A binder for this site must cover an exposed tryptophan on a helix while accommodating the acidic and basic side chains around it, which are costly to strip of water unless they gain a partner. The target is a RusA family crossover junction endodeoxyribonuclease from Pseudoflavonifractor phocaeensis, and the binder is a nanobody. All structures and changes in binding described here come from computation, not experiment.

Target sequence: MVEFTVPGIHGKDRPRMTRGGHVYTPKATEDFEAKVQWHFRRAVHGPIVPLEGPVSVTIKAYHPIPRSAPKYKQQAMLSGDLVPLTKPDADNVLKLVLDALNGLAYLDDKQVTRLRYQKRYALEPAVYVRVEEAVREA

Starting nanobody: QVQLQESGGGLVQAGGSLRLSCAASGYTFLIRIMGWYRQAPGKEREFVAAILKSGDAEYADSVKGRFTISRDNAKNTVYLQMNSLKPEDTAVYYCAALLKTRPADQYWGQGTQVTVSS

Predicted starting complex, target first:
């Protein structure tokens, strides 16, 4: 089991083209992918040994509390009574994280048989990630 | 095919300052993140600071406000300015780089000793 938290929050964007027709990934997407890989590597002490069987992934996406929100809403956001209905979308964050961990946490993200994704508010944006062998359901 | 060379370590009194440098050579265009780890005798290696090509930086809580990481992209060199040093900062400091490879590879320097006397 490996778990870590990445400061910031960003979702996977489509690769873009230059005027010359060359495909590229936007810099913000590349930066956050690198941060995911860096934090994964920090959490693993020693050689990388990708999981080969079924994998369970848990993601908690912490969206920033808007400074402009009324204080009663900010308190409800801190308590979890209000949850984010804001971008980035869950599928885009998930795609970024799963792609970044290919060949590191697991060989291929097709191994992911269980997913938990949760949007929460926090004072500082972050993405919590947990990767482990999938256990049989009781 | 990236080599990392640290320099700037040494002996310093508590409250003093040191500046570490890490020069990268080889296929440096592959480097996404450069950073510093440290390992004290009998302890696990721990993260200190990291910086992206964009200049975005991240610090361990134990060094925030005292250490500053920076980079000179033209020289492929990252710096760690360490101020208000404490005996607890005594360690071998390692430069690390994360490369744009598939899968992403991480490279290490040989380390430089920092000793902070009380």
């Amino acid at each position: 089991m490996v778990e870590f938290t990445v400061p910031g929050i960003h979702g996977k964007d489509r690769p873009r083209m230059t005027r010359g027709g060359h495909v590229y990934t936007p810099k913000a997407t590349e930066d956050f992918e690198a941060k995911v890989q860096w934090h994964f590597r920090r959490a693993v002490h020693g050689p990388i040994v990708p999981l080969e069987g079924p994998v369970s992934v848990t993601i908690k996406a912490y969206h920033p509390i808007p400074r402009s929100a009324p204080k009663y809403k900010q308190q409800a956001m801190l308590s979890g009574d209000l949850v984010p209905l804001t971008k980035p979308d869950a599928d885009n964050v998930l795609k970024l994280v799963l792609d970044a961990l290919n060949g590191l946490a697991y060989l291929d993200d097709k191994q992911v048989t269980r997913l938990r994704y949760q949007k929460r508010y926090a004072l500082e944006p972050a993405v919590y990630v947990r990767v482990e062998e999938a256990v049989r359901e009781a | 095919q990236v080599q990392l060379q640290e320099s700037g370590g040494g002996l310093v009194q508590a409250g003093g300052s040191l500046r570490l440098s890490c020069a990268a050579s080889g296929y440096t265009f592959l480097i996404r993140i450069m950073g510093w780890y440290r390992q004290a005798p009998g302890k696990e290696r721990e993260f200190v600071a990291a910086i992206l090509k964009s200049g975005d930086a991240e610090y361990a809580d134990s060094v925030k406000g005292r250490f500053t990481i920076s980079r000179d992209n033209a020289k492929n060199t990252v710096y760690l300015q360490m101020n208000s040093l404490k005996p607890e900062d005594t360690a071998v400091y390692y430069c690390a780089a994360l490369l744009k490879t598939r899968p992403a590879d991480q490279y290490w320097g040989q380390g430089t000793q920092v000793t902070v006397s009380s």

Numbering runs sequentially along each chain, without an antibody scheme. Initially, the binder's Ile33, Tyr37, Phe47, Ala50 and Leu98 surround the target's Trp38. Each variant is compared with its parent, the best design so far.

A50L/L52K, in CDR2, ranks far lower than the starting design. In the parent, Ala50 touches the target's Trp38, and Leu52 lies against its Asp31 and Lys35. The variant has no reliable pose, so any explanation is tentative: a branched leucine may fit poorly beside the ring, or the new lysine may be repelled by Lys35.

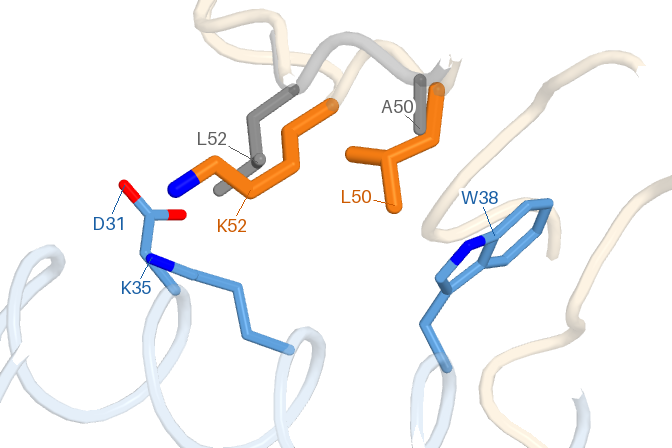
A50L/L52K near the target's Asp31, Lys35 and Trp38, with old side chains gray, new ones orange and target residues blue. Here and below, any dashes link polar atoms that lie close in one sampled model; only those that persist from model to model count as bonds in the text.

With I33H/D56L, predicted affinity is much lower, and again the model cannot place the binder confidently. Ile33 in CDR1 had covered the target's Ala34 and Trp38, while Asp56 in CDR2 paired with its Lys35. Making a nonpolar contact more polar and removing a salt bridge could each be costly.

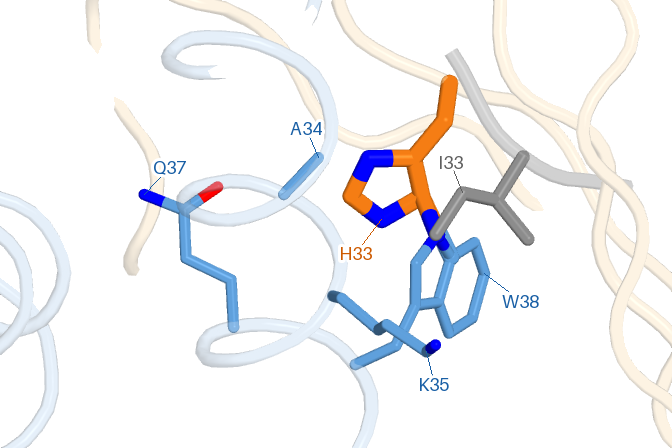
I33H beside the target's Ala34, Lys35, Gln37 and Trp38.

The CDR3 pair A104H/Q106H also ranks far lower. The parent's Ala104 only grazes the target's Leu104, whereas Gln106 hydrogen-bonds to the target's Arg41. Two rigid rings may be hard to accommodate here, though there is no dependable pose to show it.

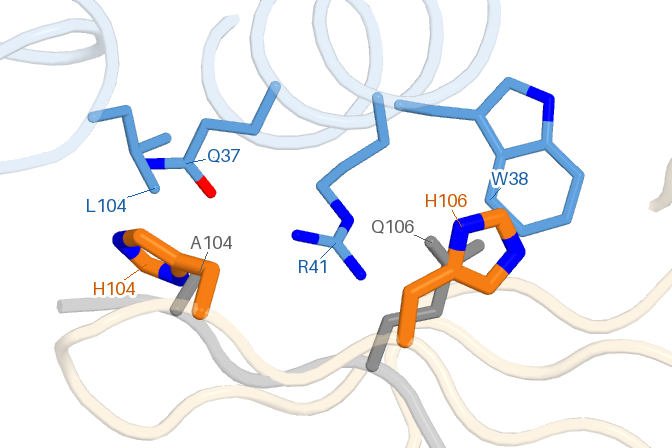
A104H/Q106H with the target's Gln37, Trp38, Arg41 and Leu104.

A50Y/S54H makes the modelled interaction stronger and becomes the parent. Where alanine reached only Trp38, Tyr50 lies against the target's Lys35, Trp38 and His39 and hydrogen-bonds to His39. Ser54 scarcely met the target's Asp31, but His54 hydrogen-bonds to it and also contacts Lys27. Both mutations plausibly fill unused space while satisfying a polar group. Nearby, the binder's Lys53 gains a salt bridge to Glu30, and its Glu58 leaves His39 and replaces Asp56 as the partner of Lys35.

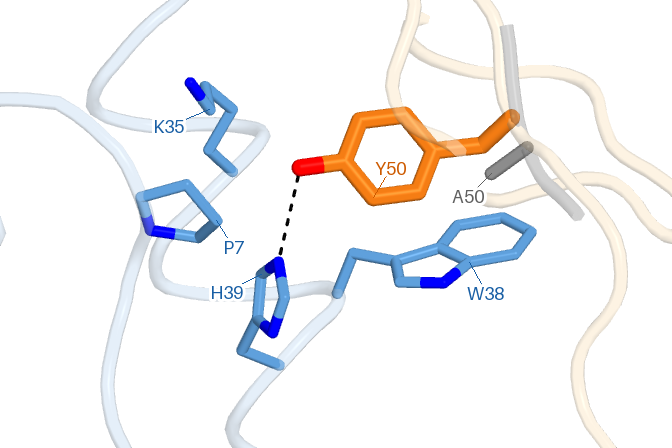
A50Y among the target's Pro7, Lys35, Trp38 and His39.

Predicted affinity is higher with D56E/Q106L, and both mutations are kept. Asp56 had been left near the target's like-charged Asp31; the longer Glu56 reaches Lys35 and takes over that salt bridge. Leu106 retains glutamine's contact with Arg41 and adds nonpolar contact with Trp38. The binder's Asp105 now pairs with Arg41, although two salt bridges on the binder's Arg32 and Lys53 are lost.

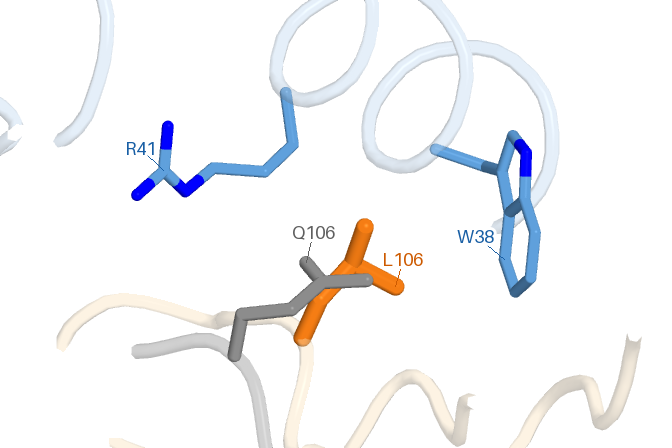
Q106L against the target's Trp38 and Arg41.

E58W/L106I ranks higher and is carried forward. Trp58 rests on the target's Pro7, as glutamate did, but an aromatic face is probably a better match for the proline ring. Ile106 extends leucine's contacts to include Arg42. In the framework, Tyr37 gains a hydrogen bond to Arg42 as Phe47 withdraws from Trp38 and Arg42, and Lys53 recovers its bridge to Glu30. The two mutations' shares of the gain cannot be separated.

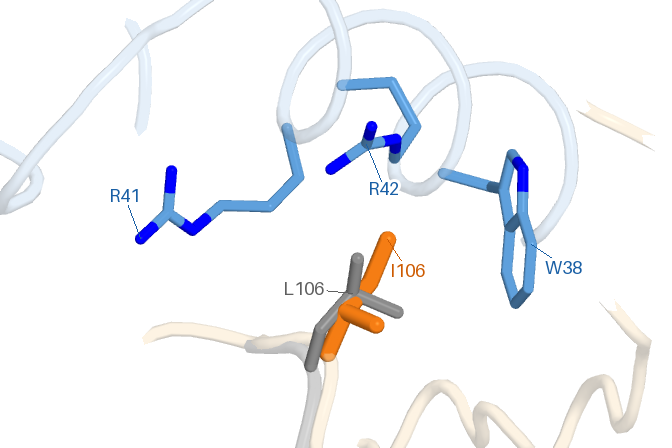
L106I alongside the target's Trp38, Arg41 and Arg42.

The modelled interaction gets weaker with I33L/E56W, so the parent stays. Ile33 spans the target's Ala34, Lys35 and Trp38, while its isomer leucine touches only Trp38, suggesting that branching matters. Trp56 contacts Pro7 and Lys35 but cannot replace glutamate's charge. The binder's Arg32 also loses its salt bridge to Glu30.

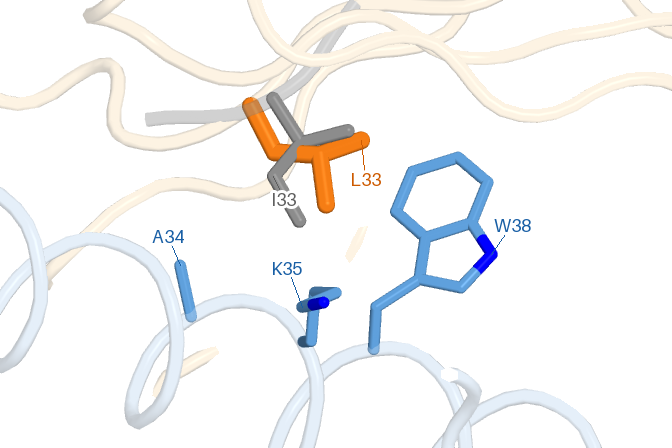
I33L near the target's Ala34, Lys35 and Trp38.

R32I/A104F ranks far below the parent. Ile32 keeps arginine's contact with the target's Ala34 but gives up the bridge to Glu30. Phe104 presses against the target's Gln37 and Leu104, which alanine only brushed, yet Ile33 loses Lys35 and Leu98 loses Ala34. The added bulk may disturb the central packing.

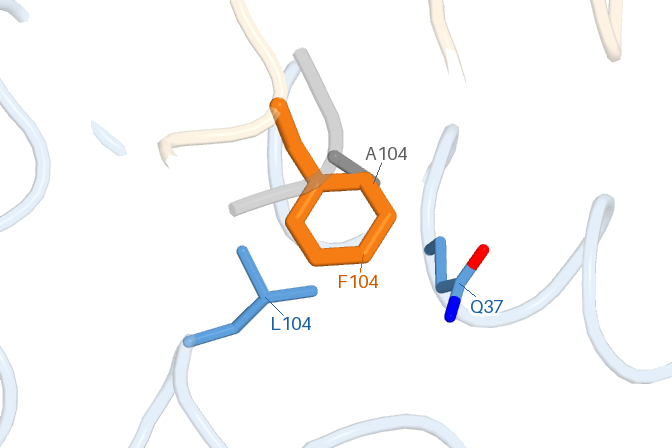
A104F next to the target's Gln37 and Leu104.

For I33Q/H54Q, predicted affinity falls sharply. Gln33 hydrogen-bonds to the target's Asp31 but loses Lys35 and puts an amide into nonpolar surroundings. Gln54 still touches Lys27 and Asp31, though its hydrogen bond now involves backbone. The Arg32 bridge to Glu30 and the Tyr37 bond to Arg42 both vanish, and the new polar contacts apparently do not compensate.

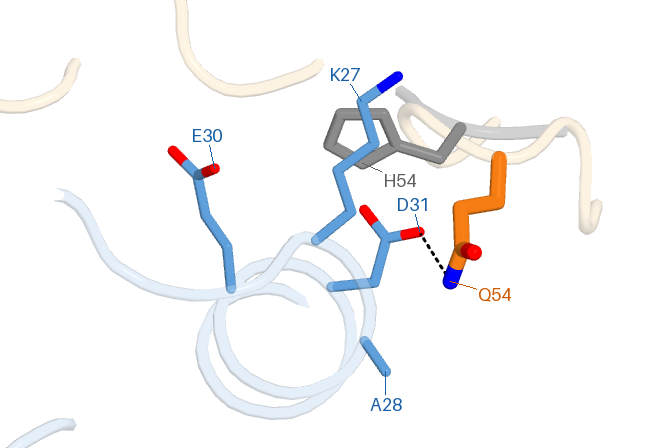
H54Q with the target's Lys27, Ala28, Glu30 and Asp31.

Y50R/D105S ranks much lower and yields no trustworthy pose. It removes the tyrosine that spanned the target's Lys35, Trp38 and His39, along with the aspartate that paired with Arg41. Adding a positive charge and deleting a negative one likely suits this basic stretch of helix poorly.

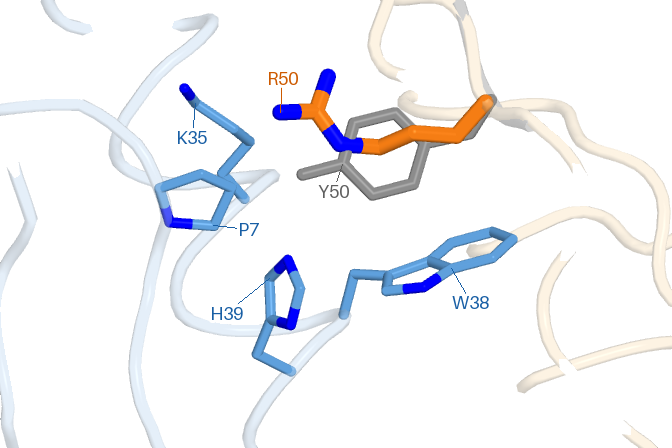
Y50R, overlaid on the parent's pose, near the target's Pro7, Lys35, Trp38 and His39.

R32Y/L98F leaves the modelled interaction far weaker. Tyr32 reduces the salt bridge with the target's Glu30 to a hydrogen bond. In CDR3, Leu98 had nestled against Ala34, Gln37 and Trp38, whereas Phe98 contacts Arg41 instead, perhaps because its ring cannot fit the same space. The binder's Tyr37 also loses its packing on Trp38.

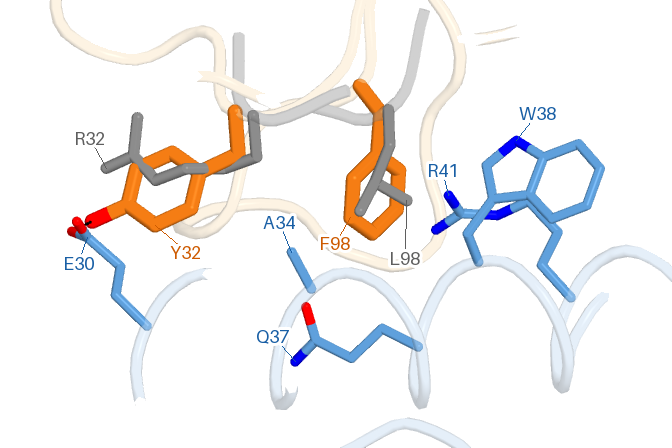
R32Y/L98F with the target's Glu30, Ala34, Gln37, Trp38 and Arg41.

Predicted affinity is much lower for I33V/Y50N. Both side chains shrink: Val33 no longer reaches the target's Lys35, and Asn50 keeps only Trp38, losing Lys35 and the hydrogen bond to His39. The center of the interface is probably left underfilled.

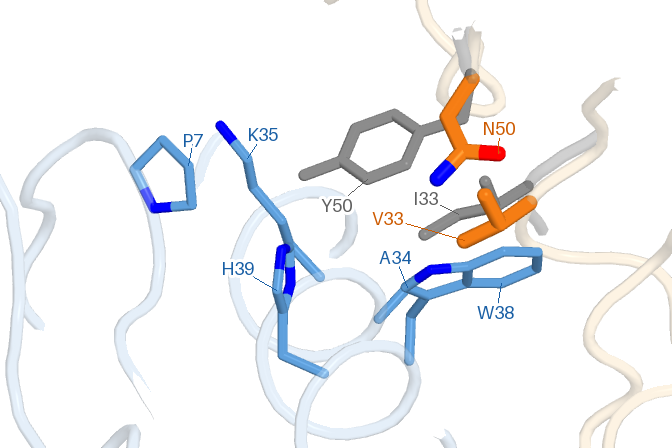
I33V/Y50N beside the target's Pro7, Ala34, Lys35, Trp38 and His39.

I33Y/Y50N likewise ranks far lower than the parent. The same asparagine replaces Tyr50, but with tyrosine instead of valine at 33 there is no credible pose. An aromatic ring there evidently cannot make up for the one removed, and may crowd the target's Ala34 and Trp38.

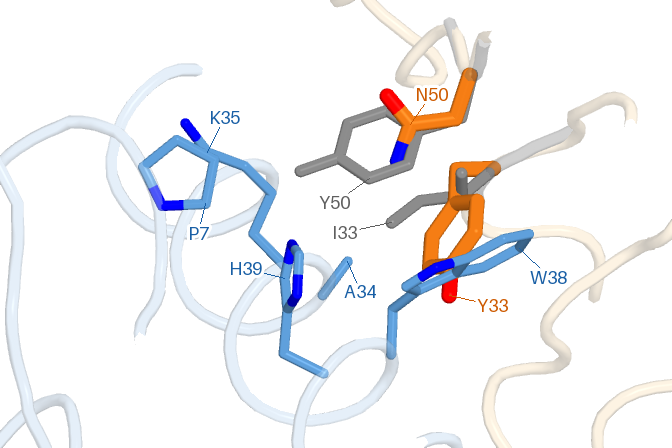
I33Y/Y50N, superimposed on the parent's pose, near the target's Pro7, Ala34, Lys35, Trp38 and His39.

With I33W/H54L, the modelled interaction gets much weaker. Trp33 touches the target's Ala34 and Trp38 but not Lys35. Leu54 adds contact with Ala28, yet can hydrogen-bond to Asp31 only through backbone. The whole binder shifts, possibly to accommodate the tryptophan, and Arg32 trades Glu30 for the target's Glu33 while Tyr37 loses its bond to Arg42.

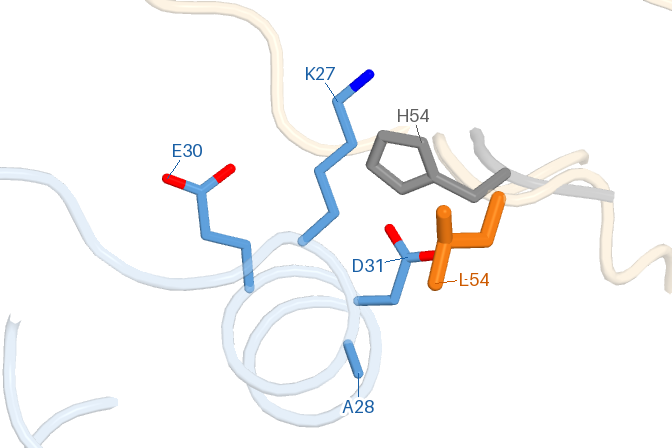
H54L by the target's Lys27, Ala28, Glu30 and Asp31.

D105K/I106K ranks far lower. Lys105 hardly reaches the target's Arg41, with which aspartate formed a salt bridge. Lys106 keeps Trp38 and Arg41 but loses Arg42, as does the binder's Tyr37. Repulsion between two new lysines and two target arginines is the likely cause.

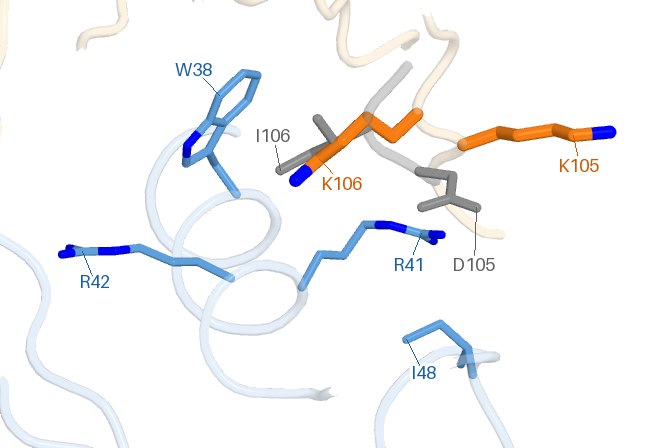
D105K/I106K with the target's Trp38, Arg41, Arg42 and Ile48.

The best design overall therefore carries A50Y/S54H/D56E/E58W/Q106I. It ranks far higher than the start and has a confidently predicted interface.

Final nanobody: QVQLQESGGGLVQAGGSLRLSCAASGYTFLIRIMGWYRQAPGKEREFVAYILKHGEAWYADSVKGRFTISRDNAKNTVYLQMNSLKPEDTAVYYCAALLKTRPADIYWGQGTQVTVSS

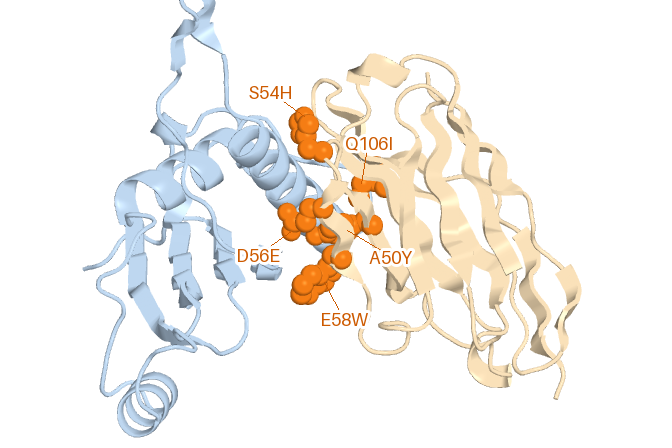
The final complex, with the target pale blue, the binder pale orange and side chains that differ from the start shown as orange spheres.

Because mutations came in pairs, preferences at single positions remain inferences. The predictions favor a close-fitting nonpolar collar around the target's Trp38, built from the binder's Ile33, Leu98 and Ile106, with Tyr37 and Tyr50 adding hydrogen bonds to Arg42 and His39. At the edges, they favor an aromatic at 58 against Pro7 and histidine at 54 against Asp31. They also favor matched charges: the binder's Arg32 and Lys53 for Glu30, Glu56 for Lys35, and Asp105 for Arg41. They argue against replacing Ile33 or Tyr50, adding bulky rings at 98 or 104, removing those salt bridges, and placing positive charge opposite the target's Lys35, Arg41 or Arg42.